Reviewing a nanobody interface on the Conexibacter plasmid stabilization protein, one replacement at a time

The target is a plasmid stabilization system protein from Conexibacter, and the sequence used may be only one domain of it. The binder is a nanobody, a single antibody domain that reaches its target mainly through three loops, CDR1 to CDR3. Every structure and every binding outcome here is a computed estimate of interface quality, and none has been tested in the laboratory. Residues are counted straight along each chain, not by an antibody numbering scheme.

Target sequence: MPEIRVAAAAAEDLRELILTHELPPDTPQRVAGRLSPLRRFPKLGPALDGRWAGTRYVLGPWSWLVIVYEYDASADVVTVLTMRDARRVDAPTSS
Starting nanobody sequence: QVQLQESGGGLVQPGGSLTLSCAASGYTLSLDFVGWFRQAPGKENEGVAAIDLLGGSITYADSVKGRFTISRDNAKDTVYLRMNSLKPEDTAIYYCASFDLTSSSPDGTEYWGQGTQVTVSS

Predicted starting complex, target first:
Amino acid sequence: MPEIRVAAAAAEDLRELILTHELPPDTPQRVAGRLSPLRRFPKLGPALDGRWAGTRYVLGPWSWLVIVYEYDASADVVTVLTMRDARRVDAPTSS
Amino acid sequence: QVQLQESGGGLVQPGGSLTLSCAASGYTLSLDFVGWFRQAPGKENEGVAAIDLLGGSITYADSVKGRFTISRDNAKDTVYLRMNSLKPEDTAIYYCASFDLTSSSPDGTEYWGQGTQVTVSS
């Protein structure tokens, strides 16, 4: 099963979102729950394109929360790169 | 108590087709994640197909791409695995699992069915 790593930038993004959106104290645990299927299906998330090419995403505990990750098949490692509010104009899922 | 029940397994000849069903009882299936898994004799459990019910994304193991299709019935708490062009190596016990990711547990709450046997033999 792939290893799941969380980049420092993604952890900081989550802390910022918790503060700015007044999210529940158990938000980190809910996010971890949304990542757990990637240990069995690392390619579950749709591929992103454009400036995000080479990455994938899954939605967090709320459909507005986008969790961007990459999967390195040769190393069998999932790395969470950033977490973004999908409702912002610069979000990875914006067209 | 939450129960998942697989059905639709059986004996089929190579090249045949089966459709497996995964139905929940005791609660409405979460909008999180449902996966099909299989275990052949002497082998580890492997993921076959999955659907993220929240975002609608679908993935397949490379060994079944183009032959298997996962789908859901929006009116029922049922997920299907349509299996075409079956091969002897698809012989296994097939399990569905639902991962209720609304739980505050770090791993979420996993619900597993009892399994249904699929045998592909001439």
């Amino acid at each position: 099963m792939p290893e799941i790593r969380v980049a420092a930038a993604a952890a900081e993004d989550l802390r910022e979102l918790i503060l700015t959106h007044e999210l529940p104290p158990d938000t980190p645990q809910r996010v971890a729950g949304r990542l757990s299927p990637l240990r069995r299906f690392p390619k579950l998330g749709p591929a992103l394109d454009g400036r995000w090419a080479g990455t994938r995403y899954v939605l967090g505990p709320w459909s507005w929360l986008v969790i961007v990750y990459e999967y390195d098949a040769s190393a069998d490692v999932v790395t969470v790169l950033t977490m973004r509010d999908a409702r912002r104009v610069d979000a990875p899922t914006s067209s | 108590q939450v129960q998942l029940q697989e059905s639709g397994g059986g004996l089929v000849q190579p090249g045949g087709s089966l459709t497996l069903s995964c139905a929940a009882s005791g609660y409405t299936l979460s909008l999180d994640f449902v996966g099909w898994f299989r275990q052949a004799p002497g082998k580890e459990n492997e993921g076959v197909a999955a659907i993220d019910l929240l975002g609608g994304s679908i993935t397949y193991a490379d060994s079944v791409k183009g032959r298997f299709t996962i789908s859901r019935d929006n009116a029922k708490d049922t997920v299907y695995l349509r299996m075409n062009s079956l091969k002897p190596e698809d012989t296994a016990i097939y399990y569905c699992a639902s991962f209720d990711l609304t739980s505050s547990s770090p791993d979420g709450t996993e619900y597993w069915g009892q399994g249904t046997q699929v045998t592909v033999s001439s």

The site on the target combines positive charge with greasy surface. Helices supply Q29, G33, R34, S36, P37 and R40, neighboring loops supply F41, K43, L44 and P46, and strands add V58 and L59. In the starting model, binder F33 in CDR1 rests against target P37, F41 and L44. In CDR2, binder D52 forms a salt bridge with target R34 and also touches L44, while A50 meets F41, L54 meets L59, S57 meets P46, and T59 meets F41 and L44. In CDR3, F99 lies against target R40, L101 against G33 and R34, and E110 pairs with R40. Framework residue F37 reaches R40 and F41. Each step below is compared with the best design so far, which at first is the starting design.

The first step is D52F, in the middle of CDR2. Engineered into the starting design, the replacement is predicted to loosen binding to the target, so the starting design stays. D52 had paired its negative charge with target R34 while touching L44. The model gives no reliable placement for F52, but a phenylalanine carries no charge to answer the arginine, which probably costs more than its greasy ring returns.

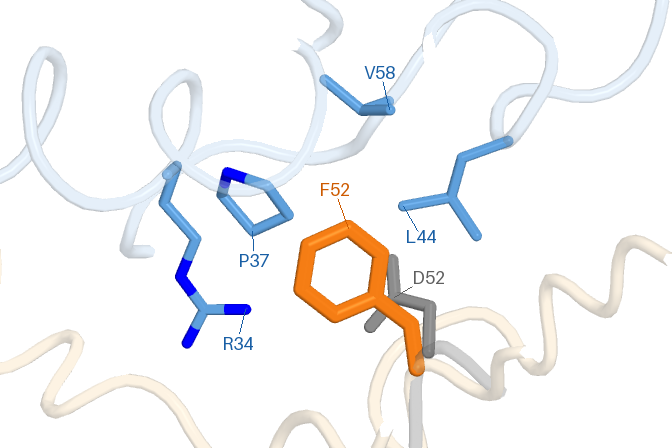
D52F, with the old side chain in gray, the new one in orange and target residues R34, P37, L44 and V58 in blue. These views use one predicted model apiece and draw its polar contacts as dashes; the text goes by what most predictions agree on, which may be fewer bonds.

The next step is D52N, a much gentler change at the same position. Introduce it and what you get is a predicted decline in binding; the starting design is kept. Asparagine is close to aspartate in size and still polar, but it is neutral. Its modelled position is not dependable, yet the result suggests that the charge facing target R34 matters, not just polarity.

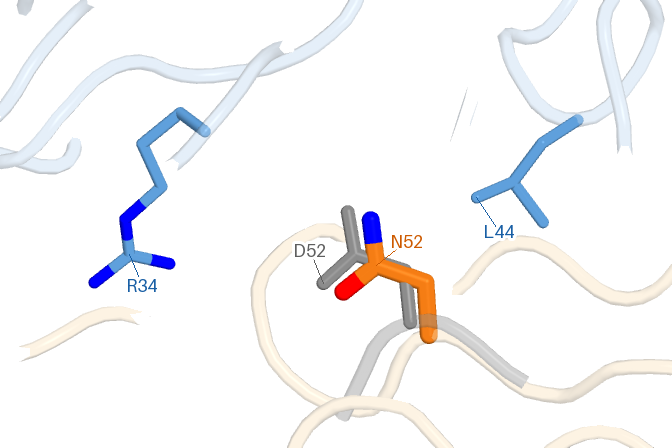
D52N beside target residues R34 and L44.

Two replacements come together next: F33R in CDR1 and L54I in CDR2. The binder with both is predicted to underperform the best design so far, and neither is carried forward. F33 had sat against target P37, F41 and L44, and L54 against L59. Neither new residue is placed with confidence. A charged arginine is a likely poor fit for that greasy patch, though the pair cannot be split to show which change did the harm.

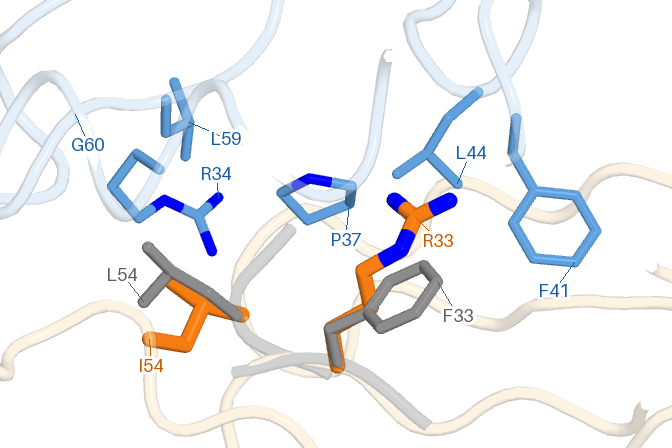
F33R and L54I, laid onto the earlier design's pose, near target residues R34, P37, F41, L44, L59 and G60.

S105T follows, a small change in CDR3. The variant is expected to bind the target about as well as the best design so far, so the starting design remains the reference. Neither S105 nor T105 has a steady contact with the target, which probably explains why an extra methyl group there makes little difference.

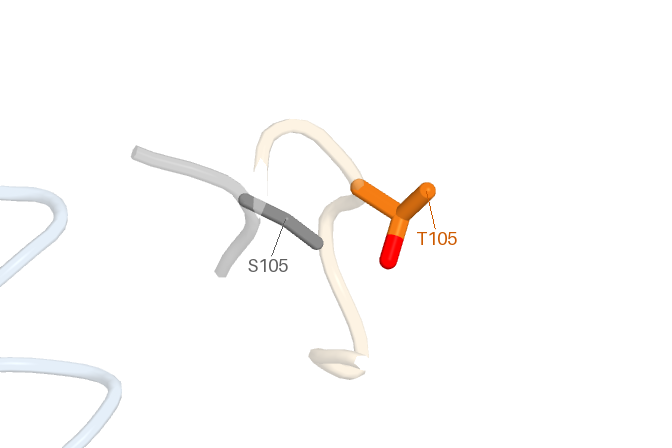
S105T, with the old binder laid onto the new pose; no target residue is close enough to be drawn.

The next step pairs A50D with L54P, both in CDR2. If they were made, binding to the target would probably be compromised, according to the prediction, and both are dropped. A50 had touched target F41 and L54 had touched L59; the new contacts cannot be read reliably. A charge facing an aromatic ring and a rigid proline in a loop are both plausible problems, but nothing here separates them.

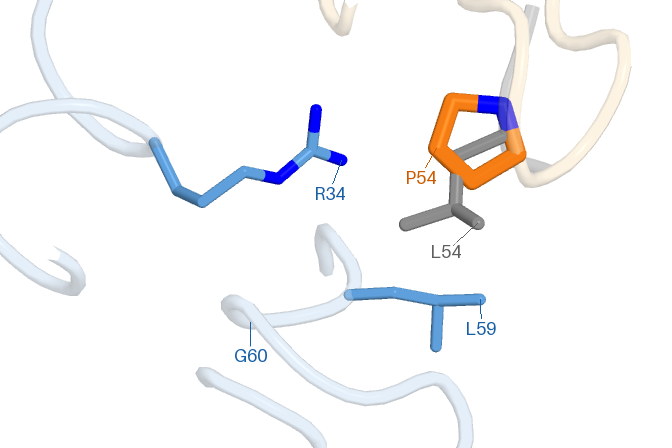
The L54P half of the pair, laid onto the earlier design's pose, near target residues R34, L59 and G60.

A50L tests the first of those positions alone. Engineered into the best design so far, it is predicted to loosen binding, and A50 stays. The old alanine made a compact contact with target F41. Leucine is also greasy but considerably larger, so a lack of room is the likelier objection, although its placement is uncertain.

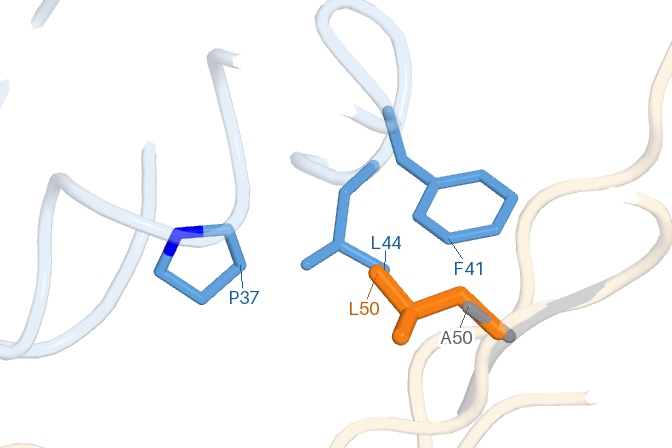
A50L, laid onto the earlier design's pose, near target residues P37, F41 and L44.

D107G moves to CDR3. Introduce it and what you get is a predicted improvement in binding, so G107 is carried forward and this becomes the best design so far. D107 had only brushed target R39; G107 lies lightly near A32, G33 and S36, and binder W112 now rests against R40. Losing a negative charge near an arginine would not be expected to help, so the contacts do not fully explain the gain. Glycine's small size may let the loop settle closer.

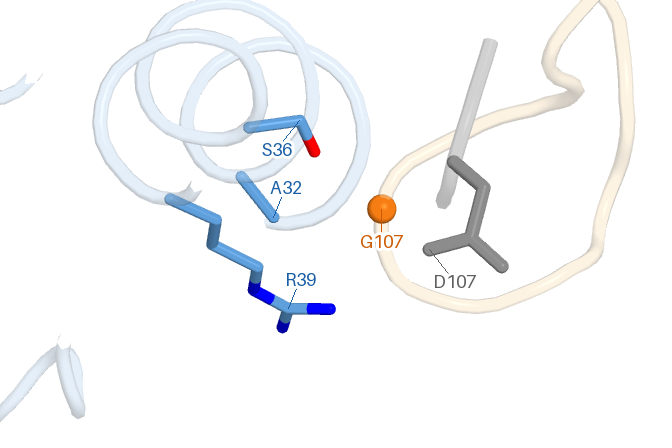
D107G near target residues A32, S36 and R39.

S57L returns to CDR2. The binder with this replacement is predicted to underperform the best design so far, and S57 is retained. The serine side chain had hydrogen-bonded to the backbone of target L44 and touched P46. Leucine cannot make that bond and is bulkier; its modelled position is too uncertain to show which matters more.

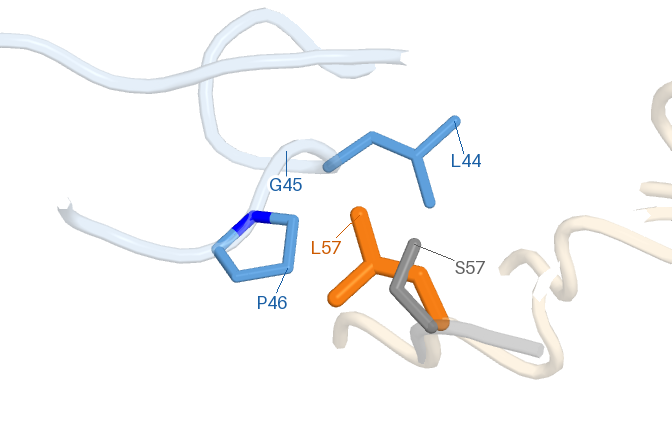
S57L, laid onto the earlier design's pose, near target residues L44, G45 and P46.

D52Q revisits the partner of target R34. The variant is expected to bind the target less tightly than the best design so far, so D52 stays. Glutamine is polar and longer than aspartate but has no charge. With no firm placement for Q52, the simplest inference is again the missing negative charge.

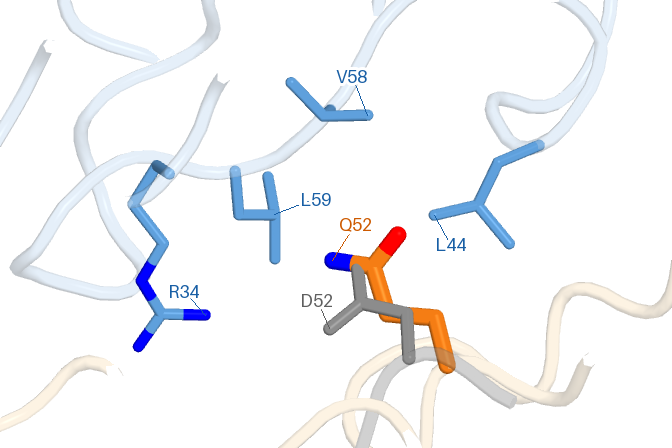
D52Q near target residues R34, L44, V58 and L59.

D52W puts the largest natural side chain at that position. If it were made, binding would probably be severely compromised, by the same predictions, and it is not kept. The salt bridge to target R34 has no replacement, and tryptophan's bulk is a likely extra burden. Its pose cannot be trusted in detail.

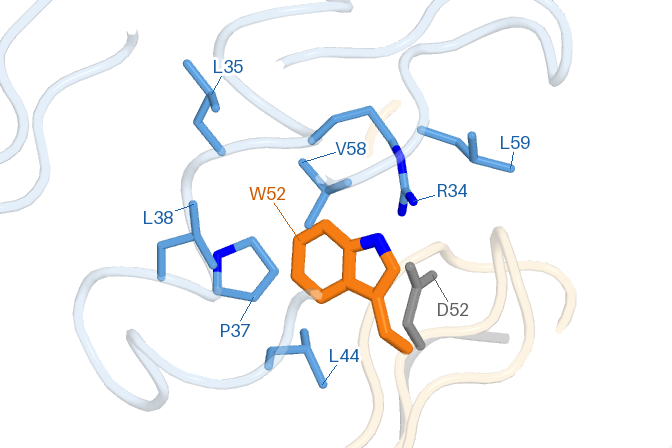
D52W, laid onto the earlier design's pose, near target residues R34, L35, P37, L38, L44, V58 and L59.

Two CDR1 replacements are then made together, D32F and G35R. Engineered into the best design so far, they are predicted to loosen binding greatly, and both are set aside. D32 had lain near target R34 and G35 near F41, each only lightly. The change removes a negative charge beside an arginine and adds a large, positive side chain where there was none. Either could hurt, and the new contacts are unresolved.

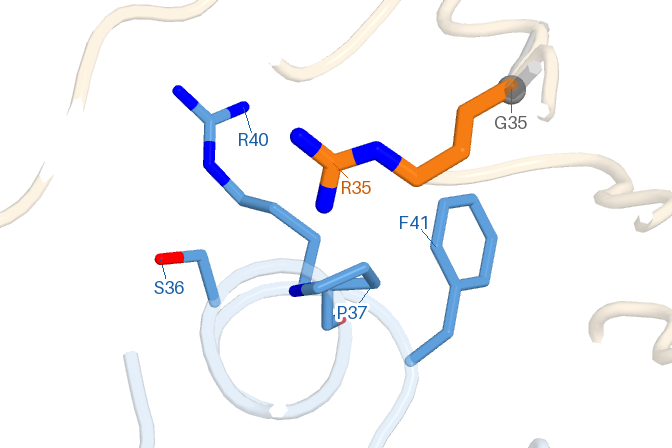
The G35R half of the pair, laid onto the earlier design's pose, near target residues S36, P37, R40 and F41.

L54I and S57G come next, both in CDR2. Introduce them and what you get is a predicted improvement in binding, so both are carried forward into a new best design. L54 had been touching target R34; I54 touches R34 and L59. G57 gives up the serine's hydrogen bond to the L44 backbone and keeps only faint contact with L44 and P46, while binder W112 loses its contact with R40. The gain may come from the better-placed isoleucine, from the smaller residue at 57, or from both.

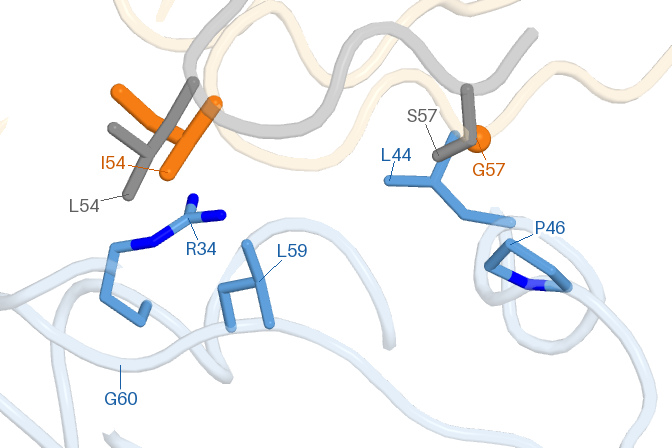
L54I and S57G near target residues R34, L44, P46, L59 and G60.

L101Y changes a CDR3 residue facing the target's helices. The binder with Y101 is predicted to outbind the best design so far, and it takes that place. L101 had touched target G33, whereas Y101 settles against S36. A larger side chain that is both aromatic and polar may suit this mixed surface better than leucine.

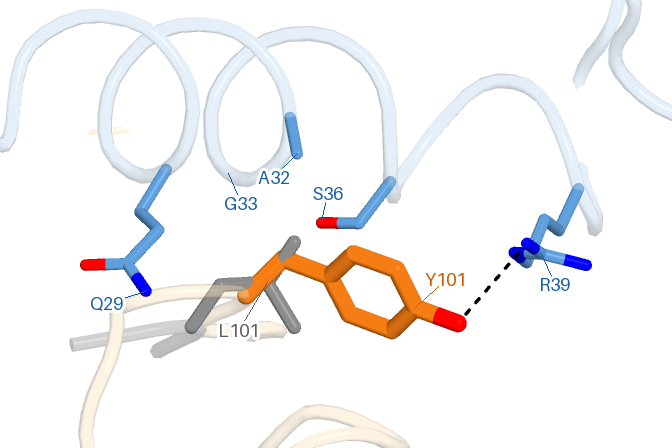
L101Y near target residues Q29, A32, G33, S36 and R39.

F33M goes back to CDR1. The variant is expected to bind the target far less tightly than the best design so far, so F33 stays. M33 still reaches target P37 and F41 but loses L44. Elsewhere, binder N45 loses a hydrogen bond to R40, and Y101 shifts from S36 to R34. Methionine is greasy but not aromatic, which suggests that the flat ring is valuable here.

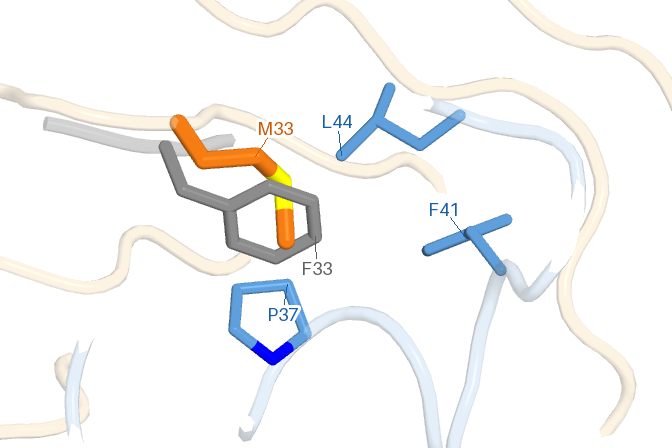
F33M near target residues P37, F41 and L44.

G55P stiffens CDR2. If it were made, binding would probably be badly compromised, on the model's estimate, and G55 is kept. The glycine had sat loosely near target R34 and L59, while P55 lies near P46. Binder I54 loses its contact with R34, and Y101 moves from S36 to R34. Proline's rigidity probably disturbs the loop more than the change in direct contact suggests.

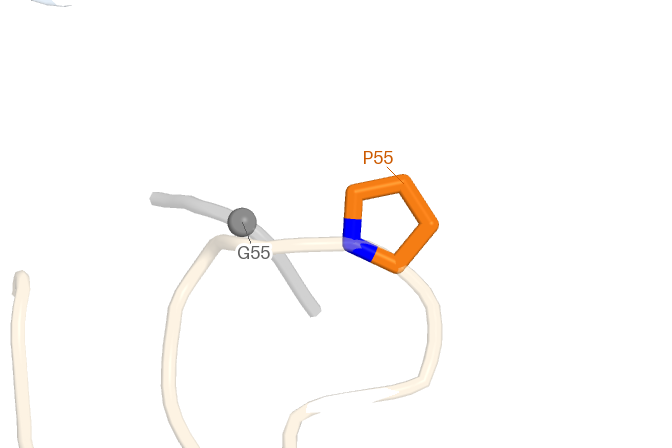
G55P, with the old binder laid onto the new pose; no target residue is close enough to be drawn.

G57E fills the space left by the glycine at 57. Engineered into the best design so far, it is predicted to loosen binding greatly, and G57 remains. The glycine had only light contact with target L44 and P46. No dependable pose exists for E57, but a long, charged side chain is probably too much for a place beside those greasy residues.

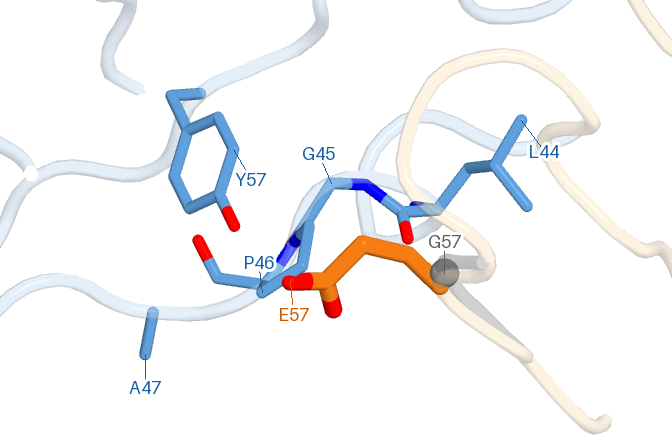
G57E, laid onto the earlier design's pose, near target residues L44, G45, P46, A47 and Y57.

T59M is a CDR2 replacement toward a longer, greasier side chain. Introduce it and what you get is a steep predicted decline in binding, so T59 stays. The threonine had touched target F41, K43 and L44; M59 touches all three and adds P42. Yet N45 loses its hydrogen bond to R40 and Y101 its contact with S36. The longer side chain may shift the binder, so local gains are paid for elsewhere.

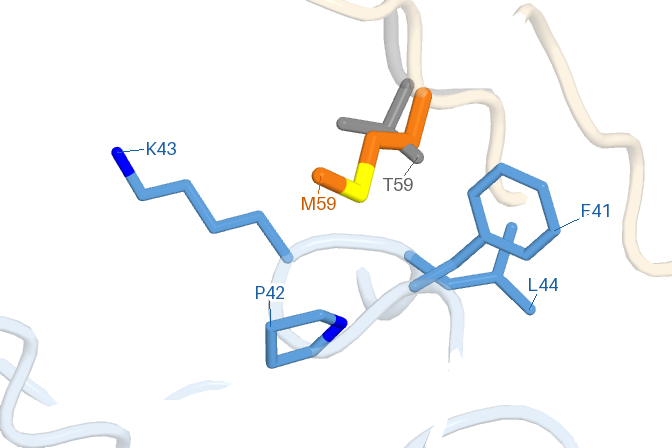
T59M near target residues F41, P42, K43 and L44.

Y101G and G107R are made together in CDR3. The binder with both is predicted to match the best design so far, which is left unchanged. Y101 had rested on target S36; G101 comes only loosely near R30 and G33, and R107 lies lightly near S36, where G107 had no steady contact. One change may offset the other, but the pair alone cannot show it.

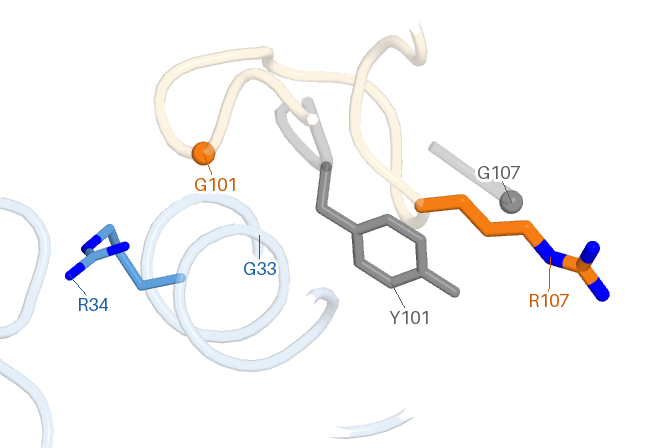
Y101G and G107R, with the old binder laid onto the new pose, near target residues G33 and R34.

D52L and I54V are paired in CDR2. The variant is expected to bind the target far less tightly than the best design so far, so neither is adopted. L52 touches target L44 and V58 but loses the salt bridge to R34, and V54 keeps only a weak hold on R34. Binder D32 forms a salt bridge with R34 instead, and the N45 backbone hydrogen-bonds to R40, but these do not rescue the prediction. The lost charge at 52 is a likely cause, though the shorter side chain at 54 may contribute.

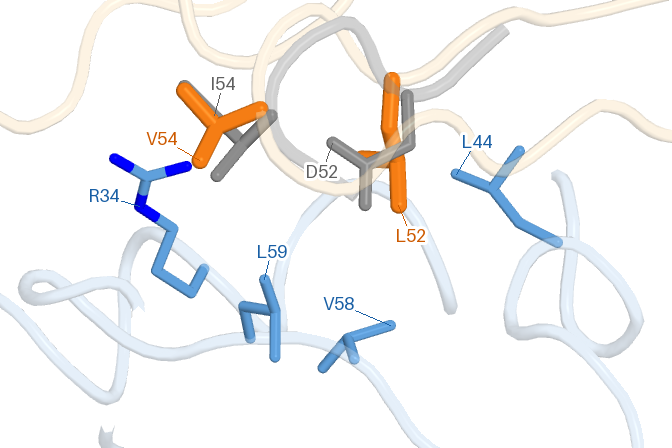
D52L and I54V near target residues R34, L44, V58 and L59.

The overall best is therefore the design reached with L101Y, which carries L54I, S57G, L101Y and D107G. It is predicted to bind far better than the starting design, through an interface modelled with moderate confidence.

Best nanobody sequence: QVQLQESGGGLVQPGGSLTLSCAASGYTLSLDFVGWFRQAPGKENEGVAAIDLIGGGITYADSVKGRFTISRDNAKDTVYLRMNSLKPEDTAIYYCASFDYTSSSPGGTEYWGQGTQVTVSS

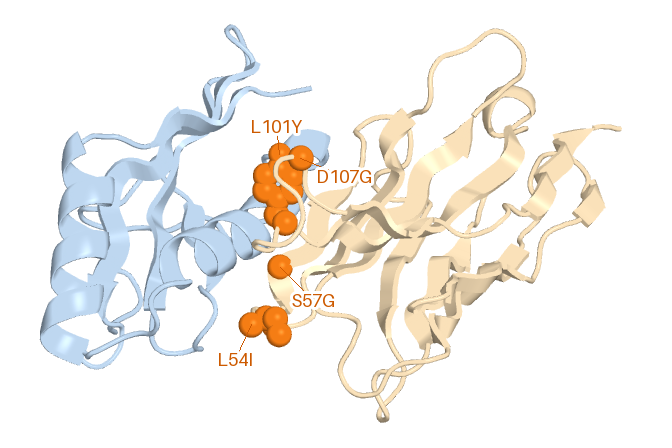
The whole complex, with the target in pale blue, the binder in pale orange and the side chains that differ from the starting design as orange spheres.

What this target wants, as far as the predictions show, is a negative charge for R34 set among compact, well-fitted greasy contacts. They favor keeping D52: every replacement tried there fares worse, whether neutral and polar or greasy, although D52L was tested only alongside I54V. They favor an aromatic ring at 33 against target P37, F41 and L44, since methionine alone fares far worse; arginine also fails, but only in a pair.

Positions 50, 55 and 57 seem to want small residues. Leucine at 50, proline at 55, and leucine or glutamate at 57 all lower the prediction, while glycine at 57 belongs to a successful pair. T59 is best left alone, because a longer side chain gains a contact there and still loses overall. Isoleucine at 54 is promising opposite R34 and L59, but it was never tested alone, and it also appears in a failed pair with F33R.

In CDR3, tyrosine at 101 and glycine at 107 each improve the prediction when introduced singly. Neither looks indispensable, since Y101G with G107R comes out about even. Position 105 makes no steady contact and offers little to gain. The main things to avoid are neutralizing D52, crowding the tight CDR2 positions, and judging a replacement by its own new contacts while the rest of the interface slips.